# Reading a nanobody interface on L-dopachrome isomerase, one mutation at a time

## The target and its site

The target is L-dopachrome isomerase from a eukaryote, a member of the macrophage migration inhibitory factor family; the chain used here may be one domain of it.

Target sequence: MPYVEIKTNVQVQDHKQFIKELSSYSADALNKPMTYICVSLQDNLTMLFNDTDDPAYIANVTSIGLDTETIKKLSKEFSEFLEKELKVPNDRGYIFFHDPGRANVAWKGNTFG

The site combines helical and loop surfaces. One helical stretch presents Glu21, Ser24, Tyr25, Ala27, Asp28 and Ala29. Nearby in sequence come the loop residues Asn31, Lys32 and Pro33, then Met34, Thr35 and Tyr36. Lys73 and Glu77 come from another helical region, and Trp107 from a separate loop. The surface is therefore mixed: acidic at Glu21 and Asp28, basic at Lys32 and Lys73, with nonpolar and aromatic patches between them.

## The starting nanobody

The binder is a nanobody, a single antibody domain that meets its target mainly through three loops, CDR1 to CDR3. Residues are numbered sequentially along each chain, not by an antibody scheme.

Starting binder sequence: QVQLVESGGGLVQAGDSLRLSCAASGLTFSNYFMGWFRQAPGREREFVASIGPYGFTFYGTDSVKGRFAISRDNAKNTMYLQMNSLKPEDTAVYYCAARNLYTESEEYSYWGQGTQVTVSS

Modelled complex:
């Protein structure tokens, strides 16, 4: 069920390539089958970080079963991935991790809970 | 046809190191999660470690964490398990396994024949 969302003021040159890479990377990082991975990108946003419009991002990583140890590991790995793919230093973006709980996610008309 | 061939097993003393290899053929290696499992006689098969196409690693128990290191070389279609500080309890047949990143199942679908690791005290 993972959902990974990227919002950035950077213009991504190849949107299709970016979301394909993000999707396969997320499946590996979250240890989930590709069939459950949903990714999205919003680029060219108006964004201010530390009172400047230099390159920046916000990332949301939503997955059932995220624990503290996994989040610590993922924070490093996703930061490196985003720095590589967006050319944004890792001090100019936040990554939010959320475990919504099985009862709070619906797919095919049912919850996972 | 998909083939997974383990090598590097053997008889060693407690405290020694071994490096297991798994050579894969007949698959697009970069699309696969690779894993090591082990089975001692009369015991259930046990997950040891896995590594995904982007290099994310997962380990089964605390007893192997810190002593074993899984790695892969996509150019050689090969996965490795570096086993340090071996204990008699690590004695088992070690199996290489693979599952496709793009399948709906989390179950491993391809398995090697196994390589014996024996650790004497």
């Amino acid at each position: 069920m993972p959902y990974v969302e990227i919002k950035t003021n950077v213009q991504v040159q190849d949107h299709k390539q970016f979301i394909k890479e993000l999707s396969s990377y997320s499946a590996d990082a979250l240890n989930k089958p590709m069939t459950y991975i949903c990714v999205s990108l919003q680029d060219n946003l108006t964004m201010l970080f530390n009172d400047t419009d230099d390159p920046a991002y916000i990332a949301n990583v939503t997955s059932i079963g995220l624990d503290t140890e996994t989040i610590k590991k993922l924070s490093k790995e996703f930061s490196e991935f985003l720095e590589k793919e967006l050319k944004v230093p890792n001090d100019r973006g936040y990554i939010f991790f959320h475990d919504p709980g099985r009862a709070n996610v619906a797919w095919k008309g049912n919850t996972f809970g | 046809q998909v083939q997974l061939v383990e090598s590097g097993g053997g008889l060693v003393q407690a405290g020694d190191s071994l490096r297991l290899s798994c050579a894969a053929s007949g698959l697009t290696f970069s699309n696969y999660f690779m894993g090591w499992f082990r089975q001692a006689p009369g015991r259930e098969r046990e997950f040891v470690a896995s590594i995904g196409p982007y290099g994310f690693t997962f380990y089964g128990t605390d007893s192997v964490k810190g002593r074993f290191a899984i790695s892969r070389d996509n150019a050689k279609n090969t996965m490795y398990l570096q086993m340090n500080s071996l204990k008699p309890e690590d004695t088992a047949v070690y199996y290489c396994a693979a599952r496709n990143l793009y399948t709906e199942s989390e179950e491993y679908s391809y398995w090697g024949q196994g390589t014996q690791v024996t650790v004497s005290s």

In CDR1, the binder's Phe33 rests against target Asp28. CDR2 supplies much of the interface: Pro53, Tyr54, Gly55, Phe56, Thr57 and Phe58 all make contacts. In CDR3, Arg99 hydrogen-bonds to target Asn31, Leu101 and Tyr102 meet Met34, Glu104 lies against Thr35, and Glu106 lies against Pro33.

Structures and verdicts alike come from computation, not from experiment. Each candidate is compared with the current lead, which at first is the starting design.

## The CDR2 tip and the acidic helix

The first candidate carries three mutations: tyrosine 54 to aspartate and phenylalanine 58 to tryptophan in CDR2, and leucine 101 to serine in CDR3. Together they are predicted to be strongly deleterious, so the starting design remains the current lead. In that lead, the binder's Tyr54 hydrogen-bonds to target Glu21 and Ser24, touches Ser24, Tyr25 and Asp28, and makes a backbone hydrogen bond to Asp28. Phe58 covers Asn31, while Leu101 pairs backbone to backbone with Met34 and also packs against it. The model finds no reliable placement for the variant, so its new contacts cannot be read. One likely contributor is charge: Asp54 would bring a negative group towards the target's acidic Glu21 and Asp28.

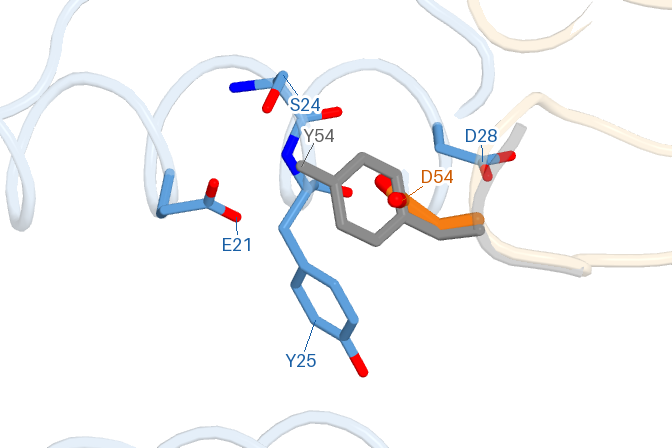
Close-up of tyrosine 54 to aspartate, with the old side chain in gray, the new one in orange and target residues Glu21, Ser24, Tyr25 and Asp28 in blue; the variant is laid onto the earlier pose. Here and below, any dashes link polar atoms that lie close in one sampled model; some don't hold up in repeat predictions, and the text doesn't count them.

The next candidate changes two neighbours in CDR2, glycine 52 to proline and proline 53 to methionine. The pair is expected to hurt badly, and the lead stays as it was. Before the change, the binder's Gly52 only grazes target Asp28, while Pro53 rests against it. Again no trustworthy pose emerges. Replacing flexible glycine with rigid proline may disturb the loop's shape, but the two mutations are not separated here.

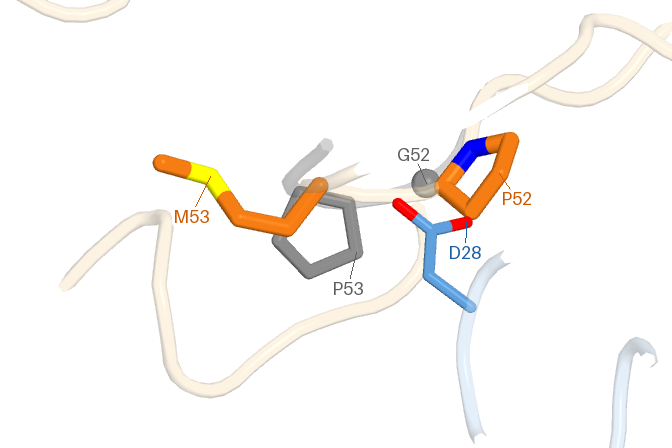
Close-up of glycine 52 to proline and proline 53 to methionine near target Asp28, with the variant laid onto the earlier pose.

## A CDR3 contact with threonine 35

Glutamate 104 to tyrosine, in CDR3, is a single mutation and is predicted to be neutral. The current lead is kept. The binder's Glu104 lies against target Thr35, and Tyr104 does the same. Exchanging a charged side chain for an aromatic one makes little predicted difference, perhaps because neither the charge nor the ring finds a special partner here.

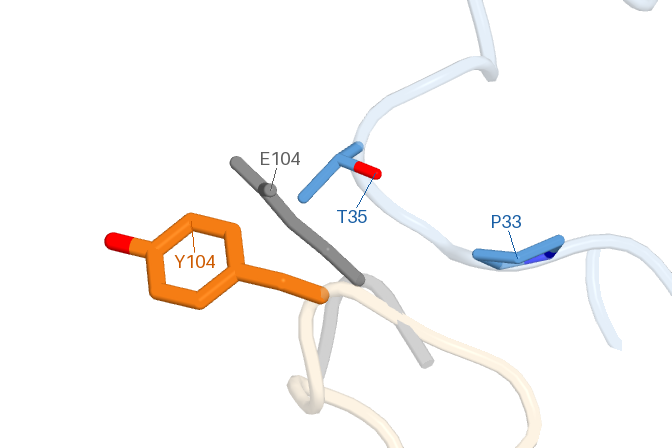
Close-up of glutamate 104 to tyrosine, with target residues Pro33 and Thr35.

## Phenylalanine 56 and its neighbours

Three mutations come together in the following candidate: glycine 55 to leucine and phenylalanine 56 to asparagine in CDR2, plus glutamate 104 to aspartate in CDR3. The set is predicted to be severely harmful and is not carried forward. In the lead, the binder's Gly55 makes a backbone hydrogen bond to target Asp28. Phe56 has a wide set of neighbours: Tyr25, Asp28, Ala29 and Glu77. The variant's position against the target is uncertain, so none of its contacts can be trusted. Asparagine is smaller and more polar than phenylalanine, which may leave this partly nonpolar surface poorly covered, though Leu55 or Asp104 could also contribute.

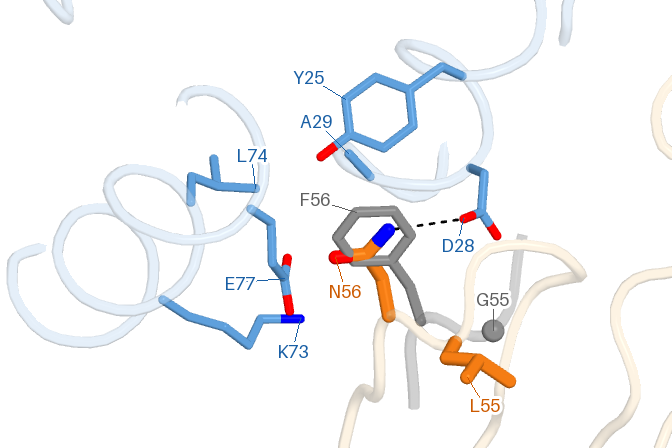
Close-up of glycine 55 to leucine and phenylalanine 56 to asparagine, with target residues Tyr25, Asp28, Ala29, Lys73, Leu74 and Glu77.

Another candidate combines phenylalanine 56 to valine with glutamate 104 to histidine. It is predicted to be deleterious, by a plain rather than a large margin, and the lead does not change. The contacts at stake are again Phe56's group of four target residues and Glu104's contact with Thr35; the model offers no dependable replacement for either. Valine is nonpolar but much smaller than phenylalanine, so lost coverage is a reasonable suspicion. Histidine's share remains unknown.

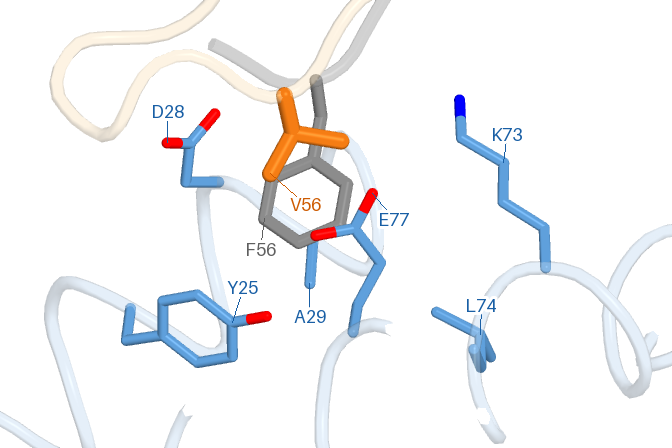
Close-up of phenylalanine 56 to valine, with target residues Tyr25, Asp28, Ala29, Lys73, Leu74 and Glu77.

Next, proline 53 to histidine is paired with phenylalanine 56 to threonine. This candidate is expected to hurt, and by a wide margin; it is set aside. The binder's Pro53 and Phe56 both touch target Asp28 in the lead, and Phe56 also reaches Tyr25, Ala29 and Glu77. With no settled pose, the fate of these contacts is unclear. Threonine is both small and polar, which may suit Phe56's surroundings poorly, but His53 cannot be ruled out as a cause.

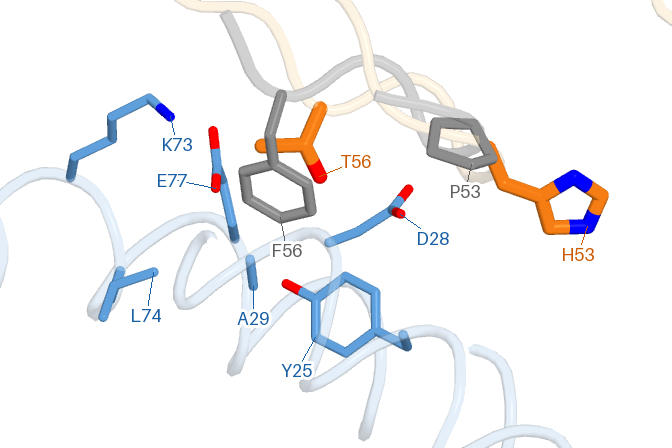
Close-up of proline 53 to histidine and phenylalanine 56 to threonine, with target residues Tyr25, Asp28, Ala29, Lys73, Leu74 and Glu77.

Proline 53 to histidine appears again in a triple candidate, now with tyrosine 54 to tryptophan and phenylalanine 56 to tyrosine. The combination is predicted to be strongly harmful, leaving the starting design in the lead. It replaces Pro53's contact with target Asp28, Tyr54's hydrogen bonds to Glu21 and Ser24, and Phe56's broad packing. Positions 54 and 56 both remain aromatic, so loss of aromaticity there cannot be the reason. Without a confident pose, the contacts do not explain the result.

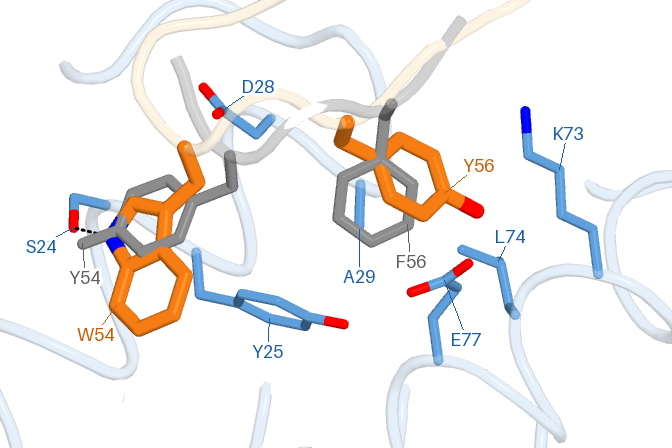
Close-up of tyrosine 54 to tryptophan and phenylalanine 56 to tyrosine, with target residues Ser24, Tyr25, Asp28, Ala29, Lys73, Leu74 and Glu77.

Glycine 55 to leucine also returns, this time beside phenylalanine 56 to methionine. The pair is predicted to be highly deleterious, and the lead stands. The binder's Gly55 offers target Asp28 a backbone hydrogen bond, next to Phe56's cluster of contacts, and the model cannot place the altered loop with confidence. Methionine is fairly large and nonpolar, so the added bulk of Leu55 is a plausible problem, but this pair does not isolate it.

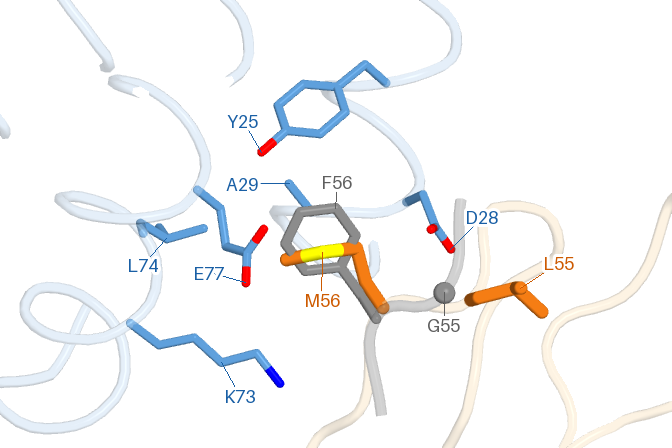
Close-up of glycine 55 to leucine and phenylalanine 56 to methionine, with target residues Tyr25, Asp28, Ala29, Lys73, Leu74 and Glu77.

## Positive charge beside aspartate 28

The next candidate joins tyrosine 54 to lysine in CDR2 with leucine 101 to arginine in CDR3. Together they are predicted to be beneficial, and this double mutant becomes the current lead. Lys54 gives up Tyr54's hydrogen bonds to target Glu21 and Ser24 but keeps the packing on Ser24, Tyr25 and Asp28 and the backbone bond to Asp28. Arg101 keeps Leu101's backbone pairing and packing with Met34, and adds a salt bridge to Asp28. That pairing of opposite charges may well help, although the trial does not divide the gain between the mutations. Elsewhere, Phe33 gains packing on Asn31, and the backbones of Thr103 and Glu104 gain hydrogen bonds to Thr35 and Tyr36. Gly55 loses its backbone bond to Asp28.

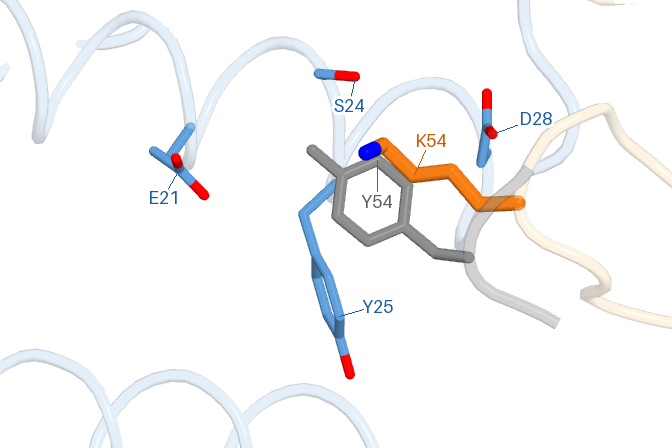
Close-up of tyrosine 54 to lysine, with target residues Glu21, Ser24, Tyr25 and Asp28.

## Position 56 and the CDR1 contact

With Lys54 and Arg101 in place, phenylalanine 56 to methionine is tried alone. It is predicted to be harmful, so Phe56 stays in the lead. Met56 still touches target Tyr25, Asp28 and Ala29 but no longer Glu77. In this setting, the loss of the aromatic ring may mean slightly poorer coverage.

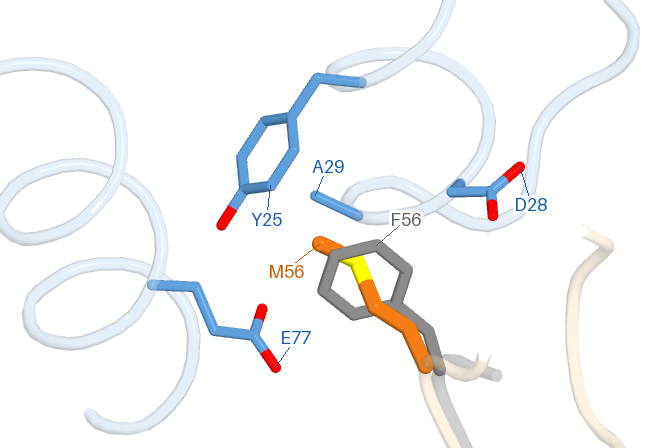
Close-up of phenylalanine 56 to methionine, with target residues Tyr25, Asp28, Ala29 and Glu77.

The same mutation then appears with phenylalanine 33 to isoleucine in CDR1 and threonine 103 to phenylalanine in CDR3. The trio is expected to hurt and is not kept. Here Met56 holds all four of Phe56's target contacts. Phe33, however, had packed on Asp28 and Asn31, whereas Ile33 only brushes Asn31. Phe103 loses the backbone hydrogen bond to Thr35 and has just slight contact with Pro33 and Thr35. Lys54 gains a salt bridge with Glu21 but loses its packing on Tyr25, and Glu106 loses a salt bridge with Lys32. Isoleucine's smaller, non-aromatic side chain may weaken the CDR1 contact, but the three effects cannot be separated.

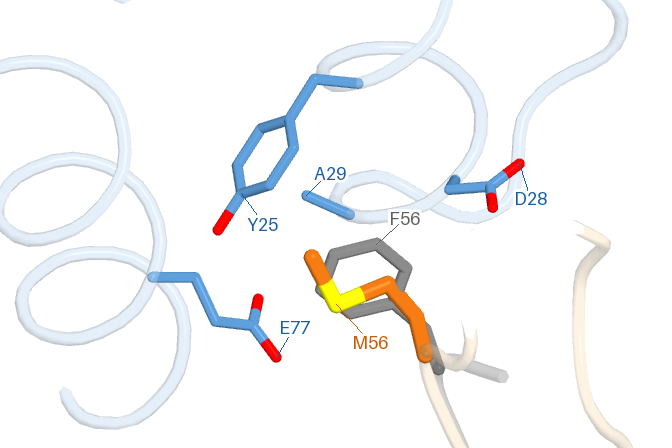
Close-up of phenylalanine 56 to methionine in the triple mutant, with target residues Tyr25, Asp28, Ala29 and Glu77.

## The CDR3 stretch over the loop

Threonine 103 to serine is predicted to be harmless, with no real gain, and the lead is unchanged. The backbone hydrogen bond from position 103 to target Thr35 survives. Serine is a small, polar residue like threonine, and the recorded contact does not depend on the side chain.

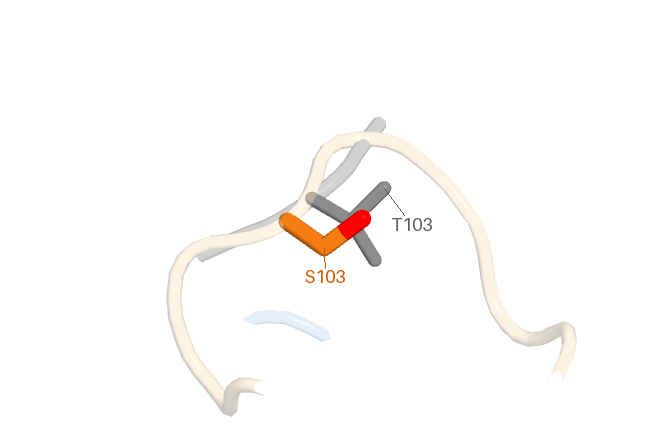
Close-up of threonine 103 to serine, with no target residue close enough to be drawn.

Arginine 99 to leucine, also in CDR3 and also alone, is predicted to be deleterious; Arg99 is retained. The binder's Arg99 hydrogen-bonds to target Asn31, while Leu99 merely skims Pro33. Leucine's nonpolar side chain cannot replace that hydrogen bond, which probably outweighs new packing by Phe33 on Lys32 and by Glu104 on Trp107.

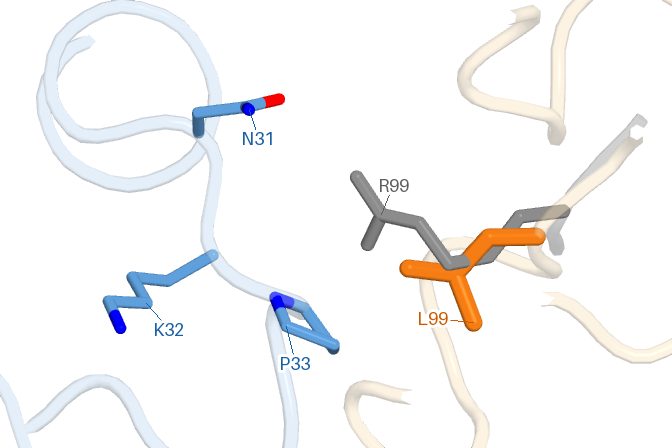
Close-up of arginine 99 to leucine, with target residues Asn31, Lys32 and Pro33.

## The CDR2 tip revisited

A further triple candidate brings lysine 54 to tryptophan and phenylalanine 56 to methionine in CDR2, with threonine 103 to aspartate in CDR3. It is predicted to be helpful, and all three mutations enter the current lead. Trp54 keeps Lys54's packing on target Ser24, Tyr25 and Asp28 and its backbone bond to Asp28, and adds a hydrogen bond to Ser24. Met56 preserves all of Phe56's contacts. Asp103 gives up the backbone bond to Thr35 and only grazes Pro33 and Thr35, while Phe33 exchanges packing on Asn31 for packing on Ala27 and Lys32. Tryptophan's large aromatic surface and polar ring nitrogen may suit this spot, but the gain belongs to the set. Met56 in particular is predicted to be harmful when introduced alone beside Lys54, so its value seems to depend on its surroundings.

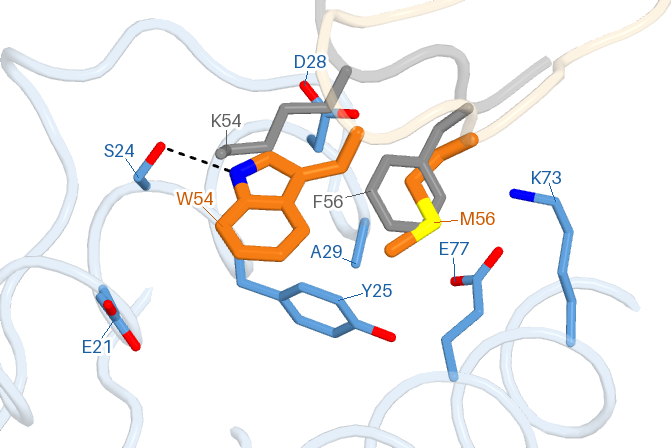
Close-up of lysine 54 to tryptophan and phenylalanine 56 to methionine, with target residues Glu21, Ser24, Tyr25, Asp28, Ala29, Lys73 and Glu77.

Proline 53 to leucine follows as a single mutation at the same tip. It is predicted to be beneficial, and Leu53 joins the lead. Pro53 has only slight contact with target Asp28 in this context, whereas Leu53 makes a backbone hydrogen bond to it. Proline lacks the backbone N–H that leucine has, so it has fewer ways to form such a bond; this may explain the gain. Glu104 also acquires packing on Tyr36.

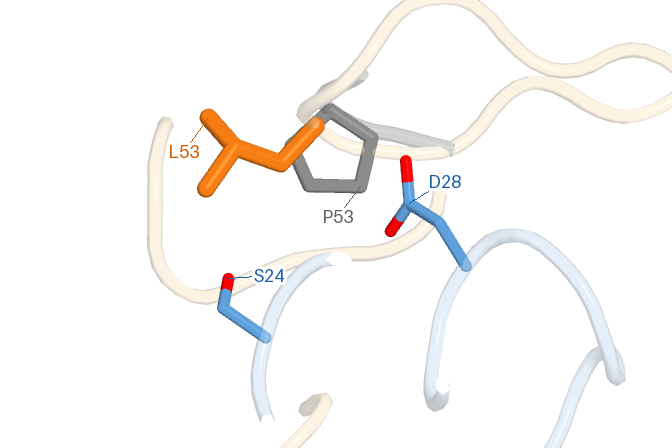
Close-up of proline 53 to leucine, with target residues Ser24 and Asp28.

## Aromatic and charged anchors across CDR2 and CDR3

Another candidate combines tryptophan 54 to tyrosine in CDR2 with arginine 99 to tryptophan and tyrosine 102 to valine in CDR3. The set is predicted to be strongly deleterious and is rejected. The binder shifts on the target. Tyr54 contacts Ser24, Ala27, Asp28 and Met34 and keeps its backbone bond to Asp28, but lacks Trp54's hydrogen bond to Ser24. Trp99 packs on Asn31 in place of Arg99's hydrogen bond, and Val102 barely meets Pro33 where Tyr102 had covered Met34. Met56 loses Ala29 and Glu77, and Thr57 loses its backbone bond to Lys73. New contacts from Phe33 to Asn31, Phe47 to Lys73 and the Gly55 backbone to Asp28 do not appear to compensate. Valine's small size may contribute, but no single mutation can be blamed.

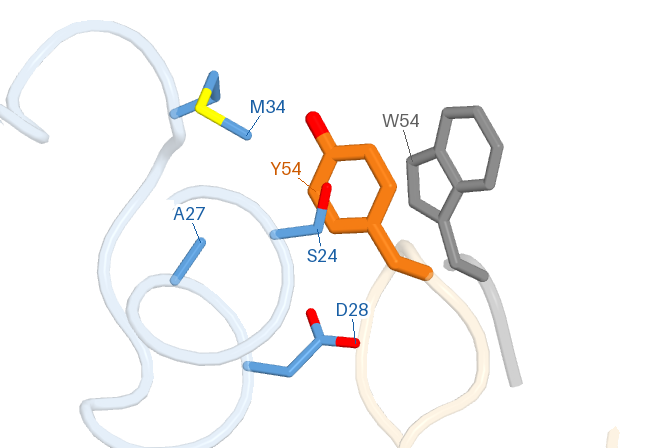
Close-up of tryptophan 54 to tyrosine, with target residues Ser24, Ala27, Asp28 and Met34 and the old binder laid onto the new pose.

The next candidate carries phenylalanine 58 to isoleucine in CDR2, with tyrosine 102 to lysine and aspartate 103 to arginine in CDR3. It is predicted to be harmful, and the lead is retained. Curiously, the mutated positions keep their recorded partners: Ile58 packs on target Asn31, Lys102 on Met34, and Arg103 still grazes Pro33 and Thr35. The losses lie elsewhere, in Thr57's backbone bond to Lys73 and Arg101's packing on Met34, while Phe33 gains Asn31. These contacts explain the result only partly; the loss of two aromatic side chains may also matter.

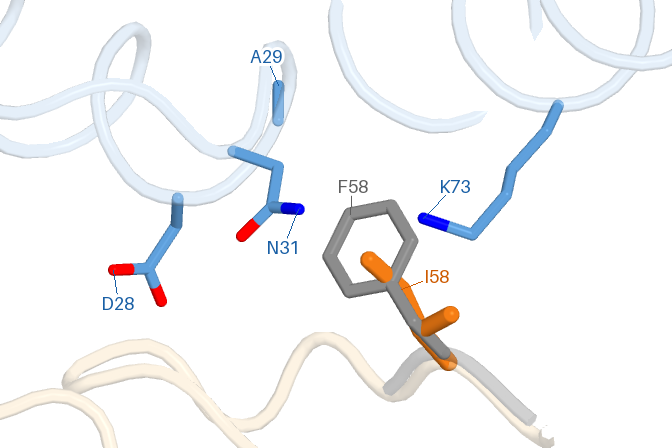
Close-up of phenylalanine 58 to isoleucine, with target residues Asp28, Ala29, Asn31 and Lys73.

## The final design

The last lead is the overall best. It differs from the starting nanobody by proline 53 to leucine, tyrosine 54 to tryptophan, phenylalanine 56 to methionine, leucine 101 to arginine and threonine 103 to aspartate. Together these are predicted to be strongly beneficial relative to the start, and the modelled interface is confident.

Final binder sequence: QVQLVESGGGLVQAGDSLRLSCAASGLTFSNYFMGWFRQAPGREREFVASIGLWGMTFYGTDSVKGRFAISRDNAKNTMYLQMNSLKPEDTAVYYCAARNRYDESEEYSYWGQGTQVTVSS

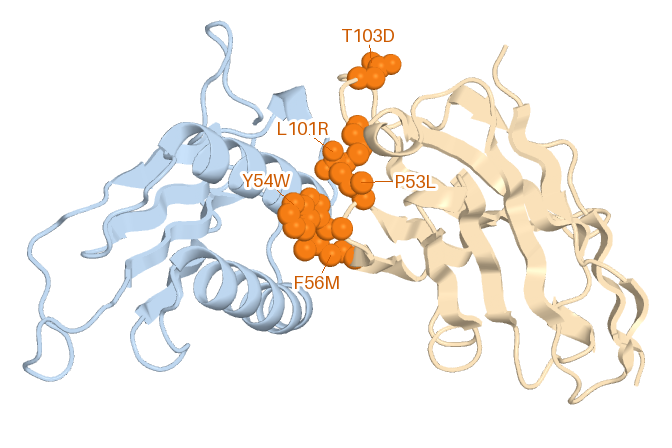
The whole final complex, with the target in pale blue, the binder in pale orange and the side chains that differ from the start shown as orange spheres.

## What this target wants from a binder

The predictions favor a CDR2 tip that fits closely around target Asp28. Position 54 suits a broad aromatic side chain that can also hydrogen-bond to Ser24. Tryptophan fills that role in the final design, though it also appears in an early combination that fails. Aspartate is a poor prospect beside the acidic helix. At position 53, leucine is the one replacement supported on its own. Glycine 55 is best left alone: leucine there fails in both combinations tried.

Position 56 needs a sizeable, largely nonpolar side chain to cover Tyr25, Asp28, Ala29 and Glu77. Small or polar replacements occur only in losing combinations, and methionine's value depends on context.

In CDR3, arginine 101 can pair with Asp28 and Ser24 while its backbone holds Met34, and arginine 99 is worth keeping for Asn31. Phenylalanine 33, phenylalanine 58 and tyrosine 102 also look worth preserving, although their replacements were tested only in company. Glutamate 106, never varied, forms a salt bridge with Lys32 in the final model. Positions 103 and 104 seem more forgiving, since serine at 103 and tyrosine at 104 are each predicted to be neutral.

The main things to avoid are negative charge at position 54, bulk at position 55, shrinkage at position 56 and loss of the polar contact at position 99.